# Substitutions at a nanobody's interface with a lipocalin-like protein

The target is a lipocalin-like domain-containing protein from Pseudomonadota. Its binding site spans strands and loops that mix hydrophobic, polar and charged side chains.

Target sequence: MVRQRFQPLFLSLLFSLSTLSACATSTSSTATPTADGIWDFTMSSPFGAVNAVVTLDTSGDALVGTFDLGNGRLWAIEEGVASTNEITFRIDRDGSPMVYDMSGTVNGATIVGIARAMGAEAPWSMTRKD

Starting nanobody (VHH): EVQLVESGGGLVKPGGSLRLSCAASGFTVSDYGMAWFRQAPGKEREFVSAIRLDGSIFYADSVKGRFTISRDNAKNSLYLQMNSLRAEDTAVYYCAAFTMTVGGNLEFYWGQGTLVTVSS

Structure prediction before any mutation:
Amino acid sequence: MVRQRFQPLFLSLLFSLSTLSACATSTSSTATPTADGIWDFTMSSPFGAVNAVVTLDTSGDALVGTFDLGNGRLWAIEEGVASTNEITFRIDRDGSPMVYDMSGTVNGATIVGIARAMGAEAPWSMTRKD
Amino acid sequence: EVQLVESGGGLVKPGGSLRLSCAASGFTVSDYGMAWFRQAPGKEREFVSAIRLDGSIFYADSVKGRFTISRDNAKNSLYLQMNSLRAEDTAVYYCAAFTMTVGGNLEFYWGQGTLVTVSS
Repeated sequence: MVRQRFQPLFLSLLFSLSTLSACATSTSSTATPTADGIWDFTMSSPFGAVNAVVTLDTSGDALVGTFDLGNGRLWAIEEGVASTNEITFRIDRDGSPMVYDMSGTVNGATIVGIARAMGAEAPWSMTRKD
Repeated sequence: EVQLVESGGGLVKPGGSLRLSCAASGFTVSDYGMAWFRQAPGKEREFVSAIRLDGSIFYADSVKGRFTISRDNAKNSLYLQMNSLRAEDTAVYYCAAFTMTVGGNLEFYWGQGTLVTVSS
């Protein structure tokens, strides 16, 4: 009965290769988050709740984007800056004295931040939609 | 025709209390969000407290636990009870009504203000 027990050694090599591949794919996730994409935004401020679908795009340090609040309401962001995992931008809406100064930190599938307007602060968050 | 008139400001020693009143005319306070703001000399107007249309109440961190906002719909009035007053609370205090327009803009209607001076 000439059965080479080559399979135990071969199975060990395959098992080692599969673990290396799994570790490489799982550990190679990027630590540099990007603000680009589509996000679900929520904020509860002293003056009301804001819910929106936000689209963000970066080009170098410039951040551009829109807040879609539904029912044809769109807010464009202004003066947007993205640097590493930090973003800042302004929302200035025609016919309102309320200008929002927005700052946030990108962490993978979430952005958390603070909105400031007229001395009030409100925490906000985004979760990645795309 | 829309008017907000603040009263109850004055001079008070540190640790003292004041109650501000805001009488509304030309509109119904229960149809609006209502707020208090303040402005110290040479500073920007800053948020103090608000009641949203749904009755939710908010305070700036600097006044939390010391100030209490309330609304009396029968008297069409807004109040601010200010306790444990500090020198940094010295400001002109403004009553405001706020509403969200159809376009999503937040609009404010302001009173004339009442001066609060906290000094020893």

All structures and outcomes here are computed, with each effect read from a modelled interface's score and none confirmed by experiment. Residues are numbered sequentially along each chain, without an antibody scheme. Each candidate is built on and compared with the template, the best design so far.

## Phe108→Tyr

In the binder's CDR3, Phe108 rests against target Phe47, Met98 and Met118. What happens when its ring gains a hydroxyl?

Prediction: The candidate is far inferior by the score. It has no reliable pose, plausibly because burying a polar group among these hydrophobic side chains is costly.

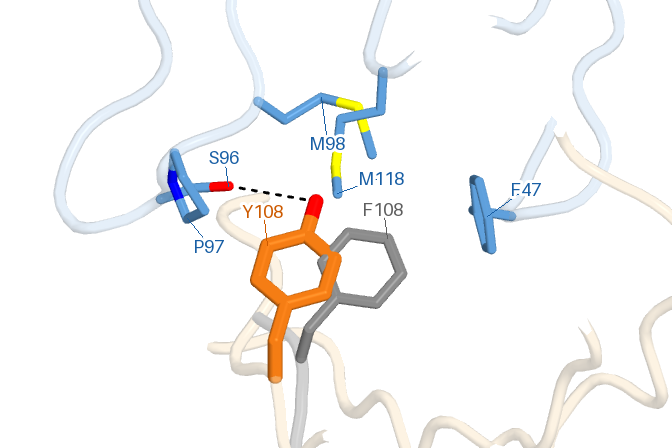
Phe108→Tyr, with the old side chain gray, the new one orange, and target residues including Phe47, Met98 and Met118 blue. Dashes in these pictures mark polar contacts in a single prediction; the text goes by what most predictions agree on, which may be fewer bonds.

## Asn105→Met

Asn105 in CDR3 hydrogen-bonds to the backbone of target Asp94 and touches Gly95 and Ser96. How does methionine compare?

Prediction: Predicted binding is reduced. The binder's placement becomes uncertain, perhaps because methionine cannot supply the amide's hydrogen bond.

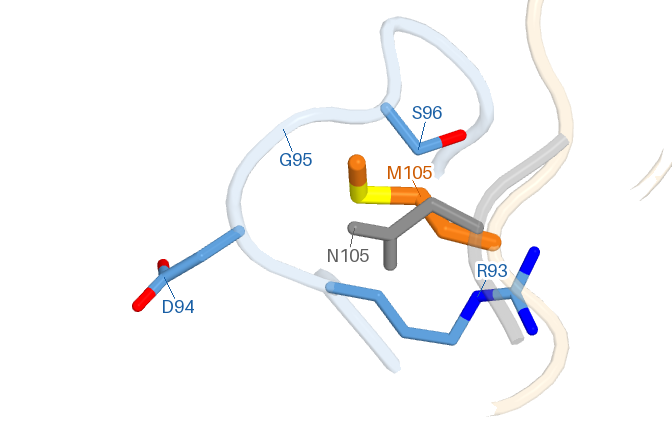
Asn105→Met, overlaid on the template's pose beside target Arg93, Asp94, Gly95 and Ser96.

## Arg52→Gly

CDR2's Arg52 hydrogen-bonds to target Ser44 and the Ser45 backbone while lying against Pro46 and Gly48. What follows from removing its side chain?

Prediction: By the score, glycine is inferior. No dependable pose emerges, suggesting that arginine helps position the binder.

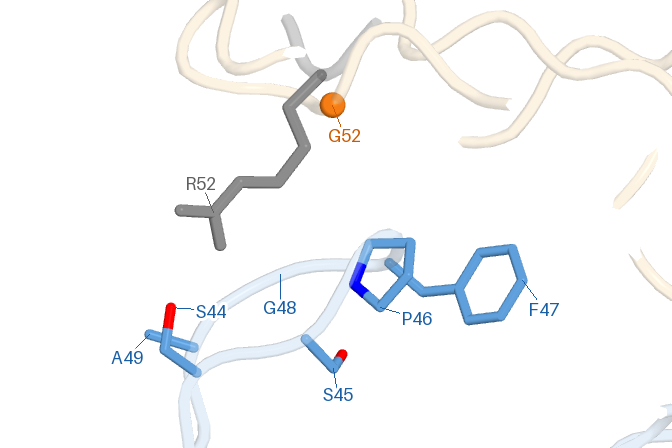
Arg52→Gly beside target Ser44 through Ala49.

## Glu107→Arg/Phe108→Val

Within CDR3, Glu107 only grazes target Gly95, whereas Phe108 meets Phe47, Met98 and Met118. What does a charge reversal do alongside a smaller hydrophobic residue?

Prediction: Predicted binding is greatly reduced, and the pose is unresolved. Losing the ring is a likely cause, but the two effects cannot be separated.

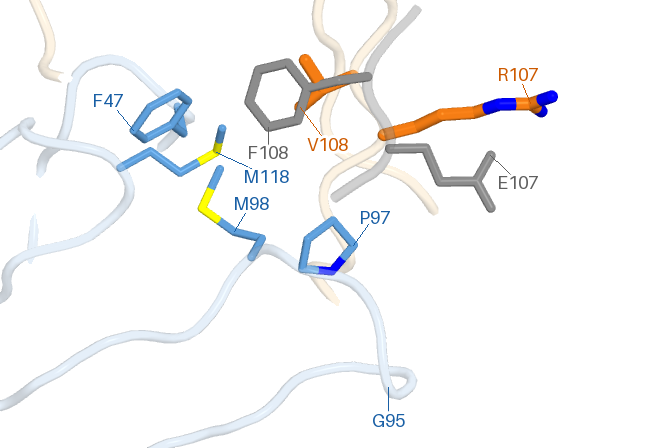
Glu107→Arg/Phe108→Val near target Phe47, Gly95, Met98 and Met118.

## Leu106→Val

Leu106 in CDR3 contacts target Phe47 and Met98. How does the shorter, beta-branched valine fare?

Prediction: This candidate is superior by the score and becomes the template. Val106 still touches target Phe47, and binder Met100 now reaches target Phe47 and Gly48. The smaller residue may let CDR3 settle differently, outweighing a new like-charge approach between binder Asp61 and target Glu121.

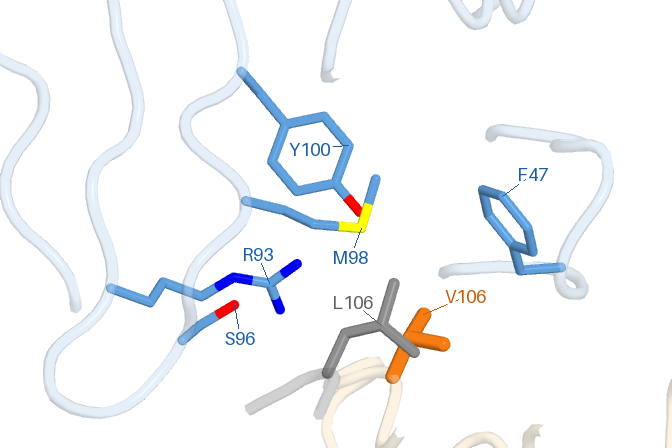
Leu106→Val among target Phe47, Arg93, Ser96, Met98 and Tyr100.

## Phe98→Ile

CDR3's Phe98 leans on target Phe47. What if a branched aliphatic side chain replaces its ring?

Prediction: Isoleucine is inferior by the score. It keeps that contact, but binder Met100 leaves target Val50, and the binder's Gly103 backbone loses a hydrogen bond to target Arg93. The ring may help support the rest of CDR3.

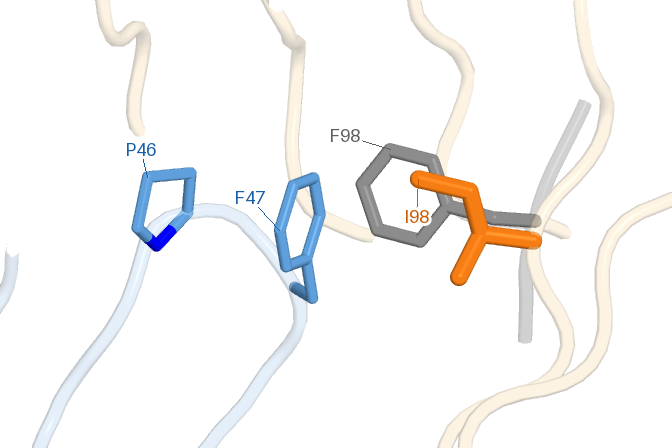
Phe98→Ile beside target Pro46 and Phe47.

## Val102→Pro

Val102 in CDR3 makes no consistent contact with the target. What does proline's constrained backbone do here?

Prediction: Predicted binding is essentially unchanged, so the template stays. Pro102 brushes target Asn71, while binder Met100 loses contact with target Phe47. The position seems peripheral.

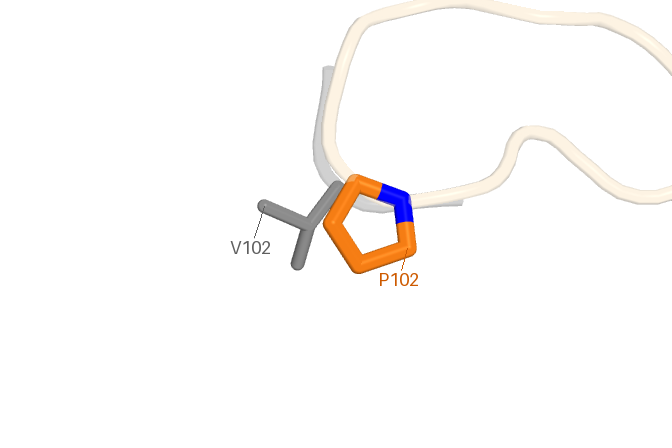
Val102→Pro, with no target residue near enough to draw.

## Phe58→Ile/Met100→Arg

Phe58 in CDR2 touches target Pro46, and Met100 in CDR3 lies across target Phe47, Gly48 and Val50. What comes of removing one ring and adding a positive charge?

Prediction: The pair is far inferior by the score and cannot be placed reliably. Arginine may suit the nonpolar patch poorly, or isoleucine may cover the proline less well.

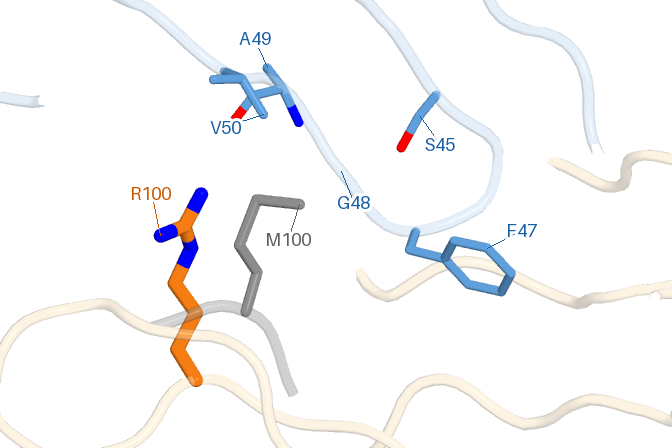
Met100→Arg, overlaid on the template's pose near target Phe47, Gly48 and Val50.

## Phe98→Leu

Binder Phe98 sits against target Phe47. How does leucine, which branches farther from the backbone than isoleucine, behave there?

Prediction: Predicted binding is sharply reduced, with no trustworthy pose. Hydrophobicity alone appears insufficient, though the contacts do not explain why leucine costs more than isoleucine.

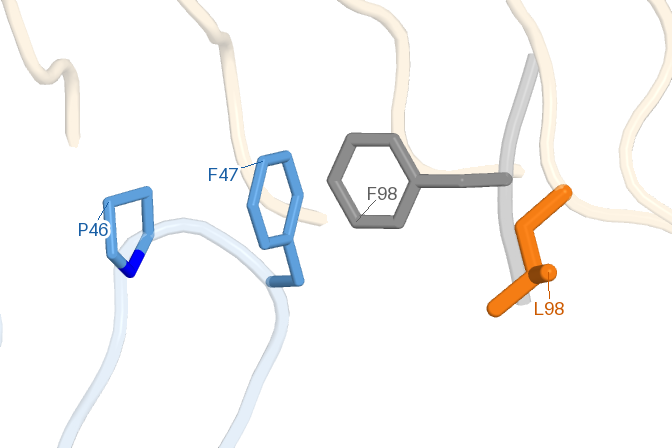
Phe98→Leu, superimposed on the template's pose beside target Pro46 and Phe47.

## Arg52→Tyr

Binder Arg52 hydrogen-bonds to target Ser44 and the Ser45 backbone, and touches Gly48. What about tyrosine, which is also large and can hydrogen-bond?

Prediction: By the score, tyrosine is far inferior. The pose is uncertain, as with glycine, so arginine's reach and multiple hydrogen-bond donors probably matter more than bulk.

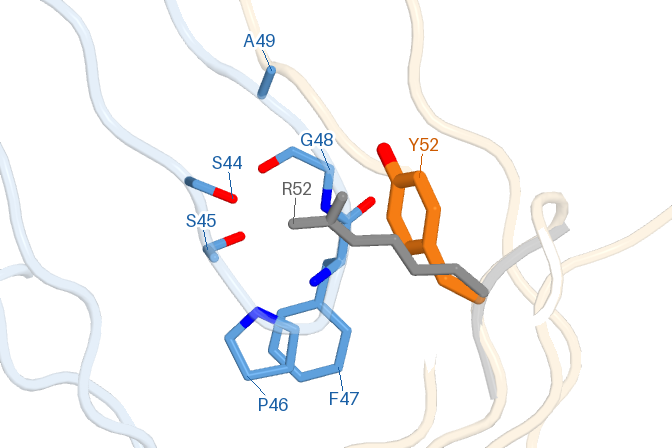
Arg52→Tyr, overlaid on the template's pose along target Ser44 through Ala49.

## Asn105→Asp

In the current template, binder Asn105 hydrogen-bonds to target Arg93. What changes when its amide becomes a carboxylate?

Prediction: Predicted binding is improved, and Asp105 is carried forward. It lies against target Arg93 and forms a salt bridge with it. Charge pairing likely outweighs the lost hydrogen bond between that arginine and the binder's Gly104 backbone.

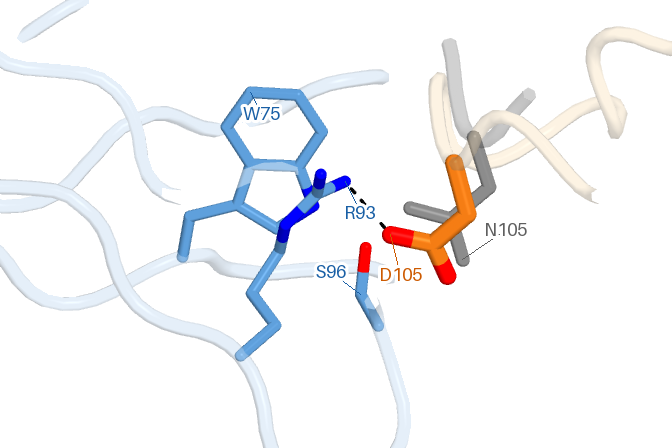
Asn105→Asp near target Trp75, Arg93 and Ser96.

## Met100→Val/Gly104→Asp

In CDR3, Met100 covers target Phe47, Gly48 and Val50, while Gly104 skims target Trp75, Arg93 and Tyr100. What results from shortening one and making the other acidic?

Prediction: The candidate is inferior by the score. Asp104 forms a salt bridge with target Arg73, but Val100 only grazes target Phe47. Lost packing or lost glycine flexibility could be responsible; neither substitution is tested alone.

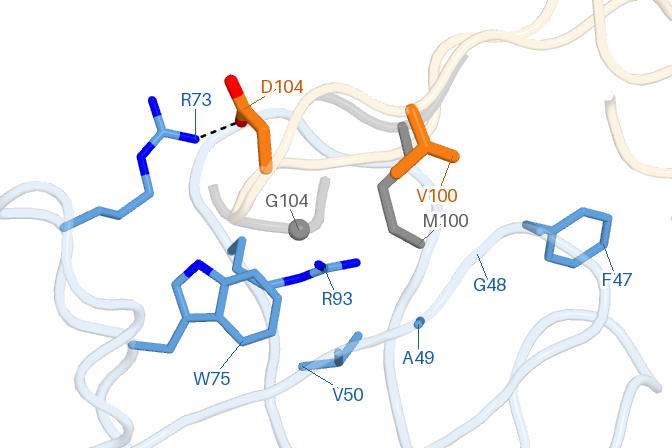
Met100→Val/Gly104→Asp with target Phe47, Val50, Arg73, Trp75 and Arg93.

## Phe98→His

Binder Phe98 still contacts target Phe47. How does a smaller, more polar ring compare?

Prediction: With histidine, predicted binding is reduced. The ring contact persists, but binder Met100 again leaves target Val50. Taken with isoleucine and leucine, this suggests a preference for a large, flat, nonpolar side chain.

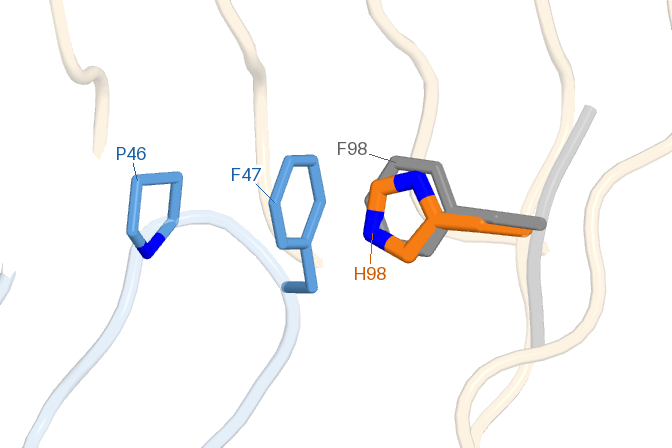
Phe98→His beside target Pro46 and Phe47.

## Ser56→Ile/Gly103→Tyr

Ser56 in CDR2 has no lasting target contact, and Gly103 in CDR3 lightly touches target Leu69, Trp75 and Arg93. What does enlarging both do?

Prediction: Superior by the score, this pair becomes the template. Tyr103 rests on target Arg73, while Ile56 finds no regular partner. Binder Asp105 adds a salt bridge to Arg73 but loses its packing against Arg93, and binder Arg52 regains target Pro46. These contacts point toward tyrosine, although neither substitution's contribution is isolated.

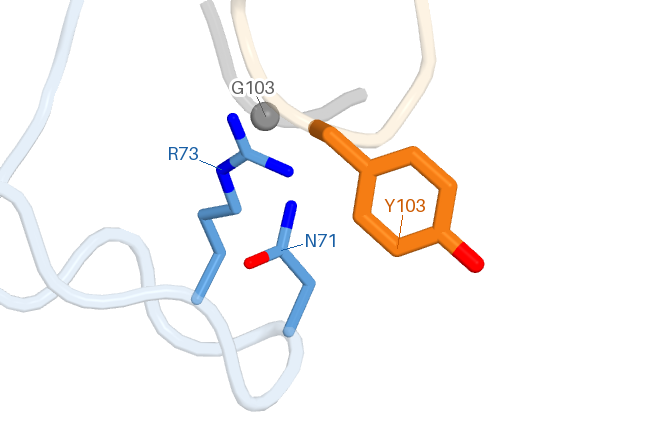
Gly103→Tyr beside target Asn71 and Arg73.

## Tyr103→Glu/Phe108→Val

Binder Tyr103 meets target Arg73, and binder Phe108 nestles among target Phe47, Pro97, Met98 and Met118. What if an acid and a small hydrophobic residue replace these rings?

Prediction: Predicted binding is greatly reduced. Glu103 touches Arg73 without a salt bridge, and Val108 retains only Met118. Lost hydrophobic packing is a plausible cause, although Val108 is never tested alone.

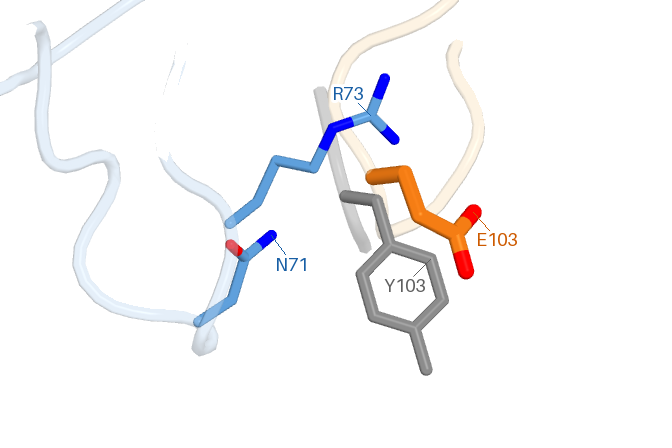
Tyr103→Glu beside target Asn71 and Arg73.

## Ser56→Ile/Gly103→Tyr/Asn105→Asp/Leu106→Val

The best design of the series carries these four substitutions. It is far superior to the start by the score, and its interface is predicted with moderate confidence.

Final sequence: EVQLVESGGGLVKPGGSLRLSCAASGFTVSDYGMAWFRQAPGKEREFVSAIRLDGIIFYADSVKGRFTISRDNAKNSLYLQMNSLRAEDTAVYYCAAFTMTVYGDVEFYWGQGTLVTVSS

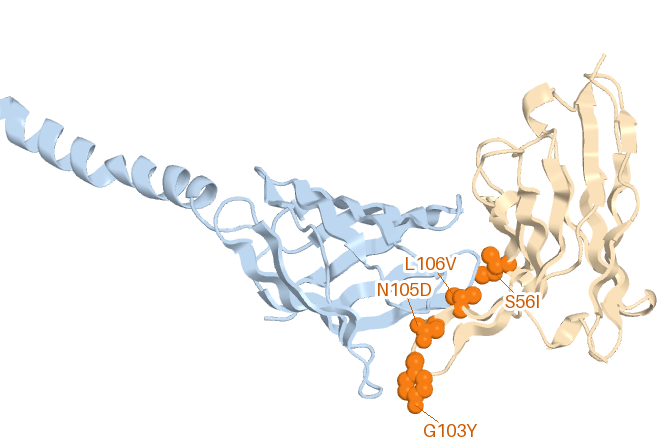
The final complex, with the target pale blue, the binder pale orange, and side chains that differ from the start as orange spheres.

What, then, does this target want from a binder? The predictions favor hydrophobic cover for target Phe47, Met98 and Met118, with phenylalanine at binder positions 98 and 108 and a compact valine at 106. The binder's framework residues Phe37, Phe47 and Trp110 extend that cover, though none is varied here. Nearby, the modelled interface uses binder Arg52 to hydrogen-bond with target Ser44 and Ser45, binder Phe58 to cover target Pro46, and the long binder Met100 to reach target Val50.

Facing target Arg73 and Arg93, the predictions favor aspartate at binder position 105 and, less certainly, tyrosine at 103. They disfavor a hydroxyl on ring 108, aliphatic or polar replacements at 98, methionine at 105, and the loss of Arg52. On the weaker evidence of paired substitutions, they also argue against shrinking 108 and against shortening or charging 100.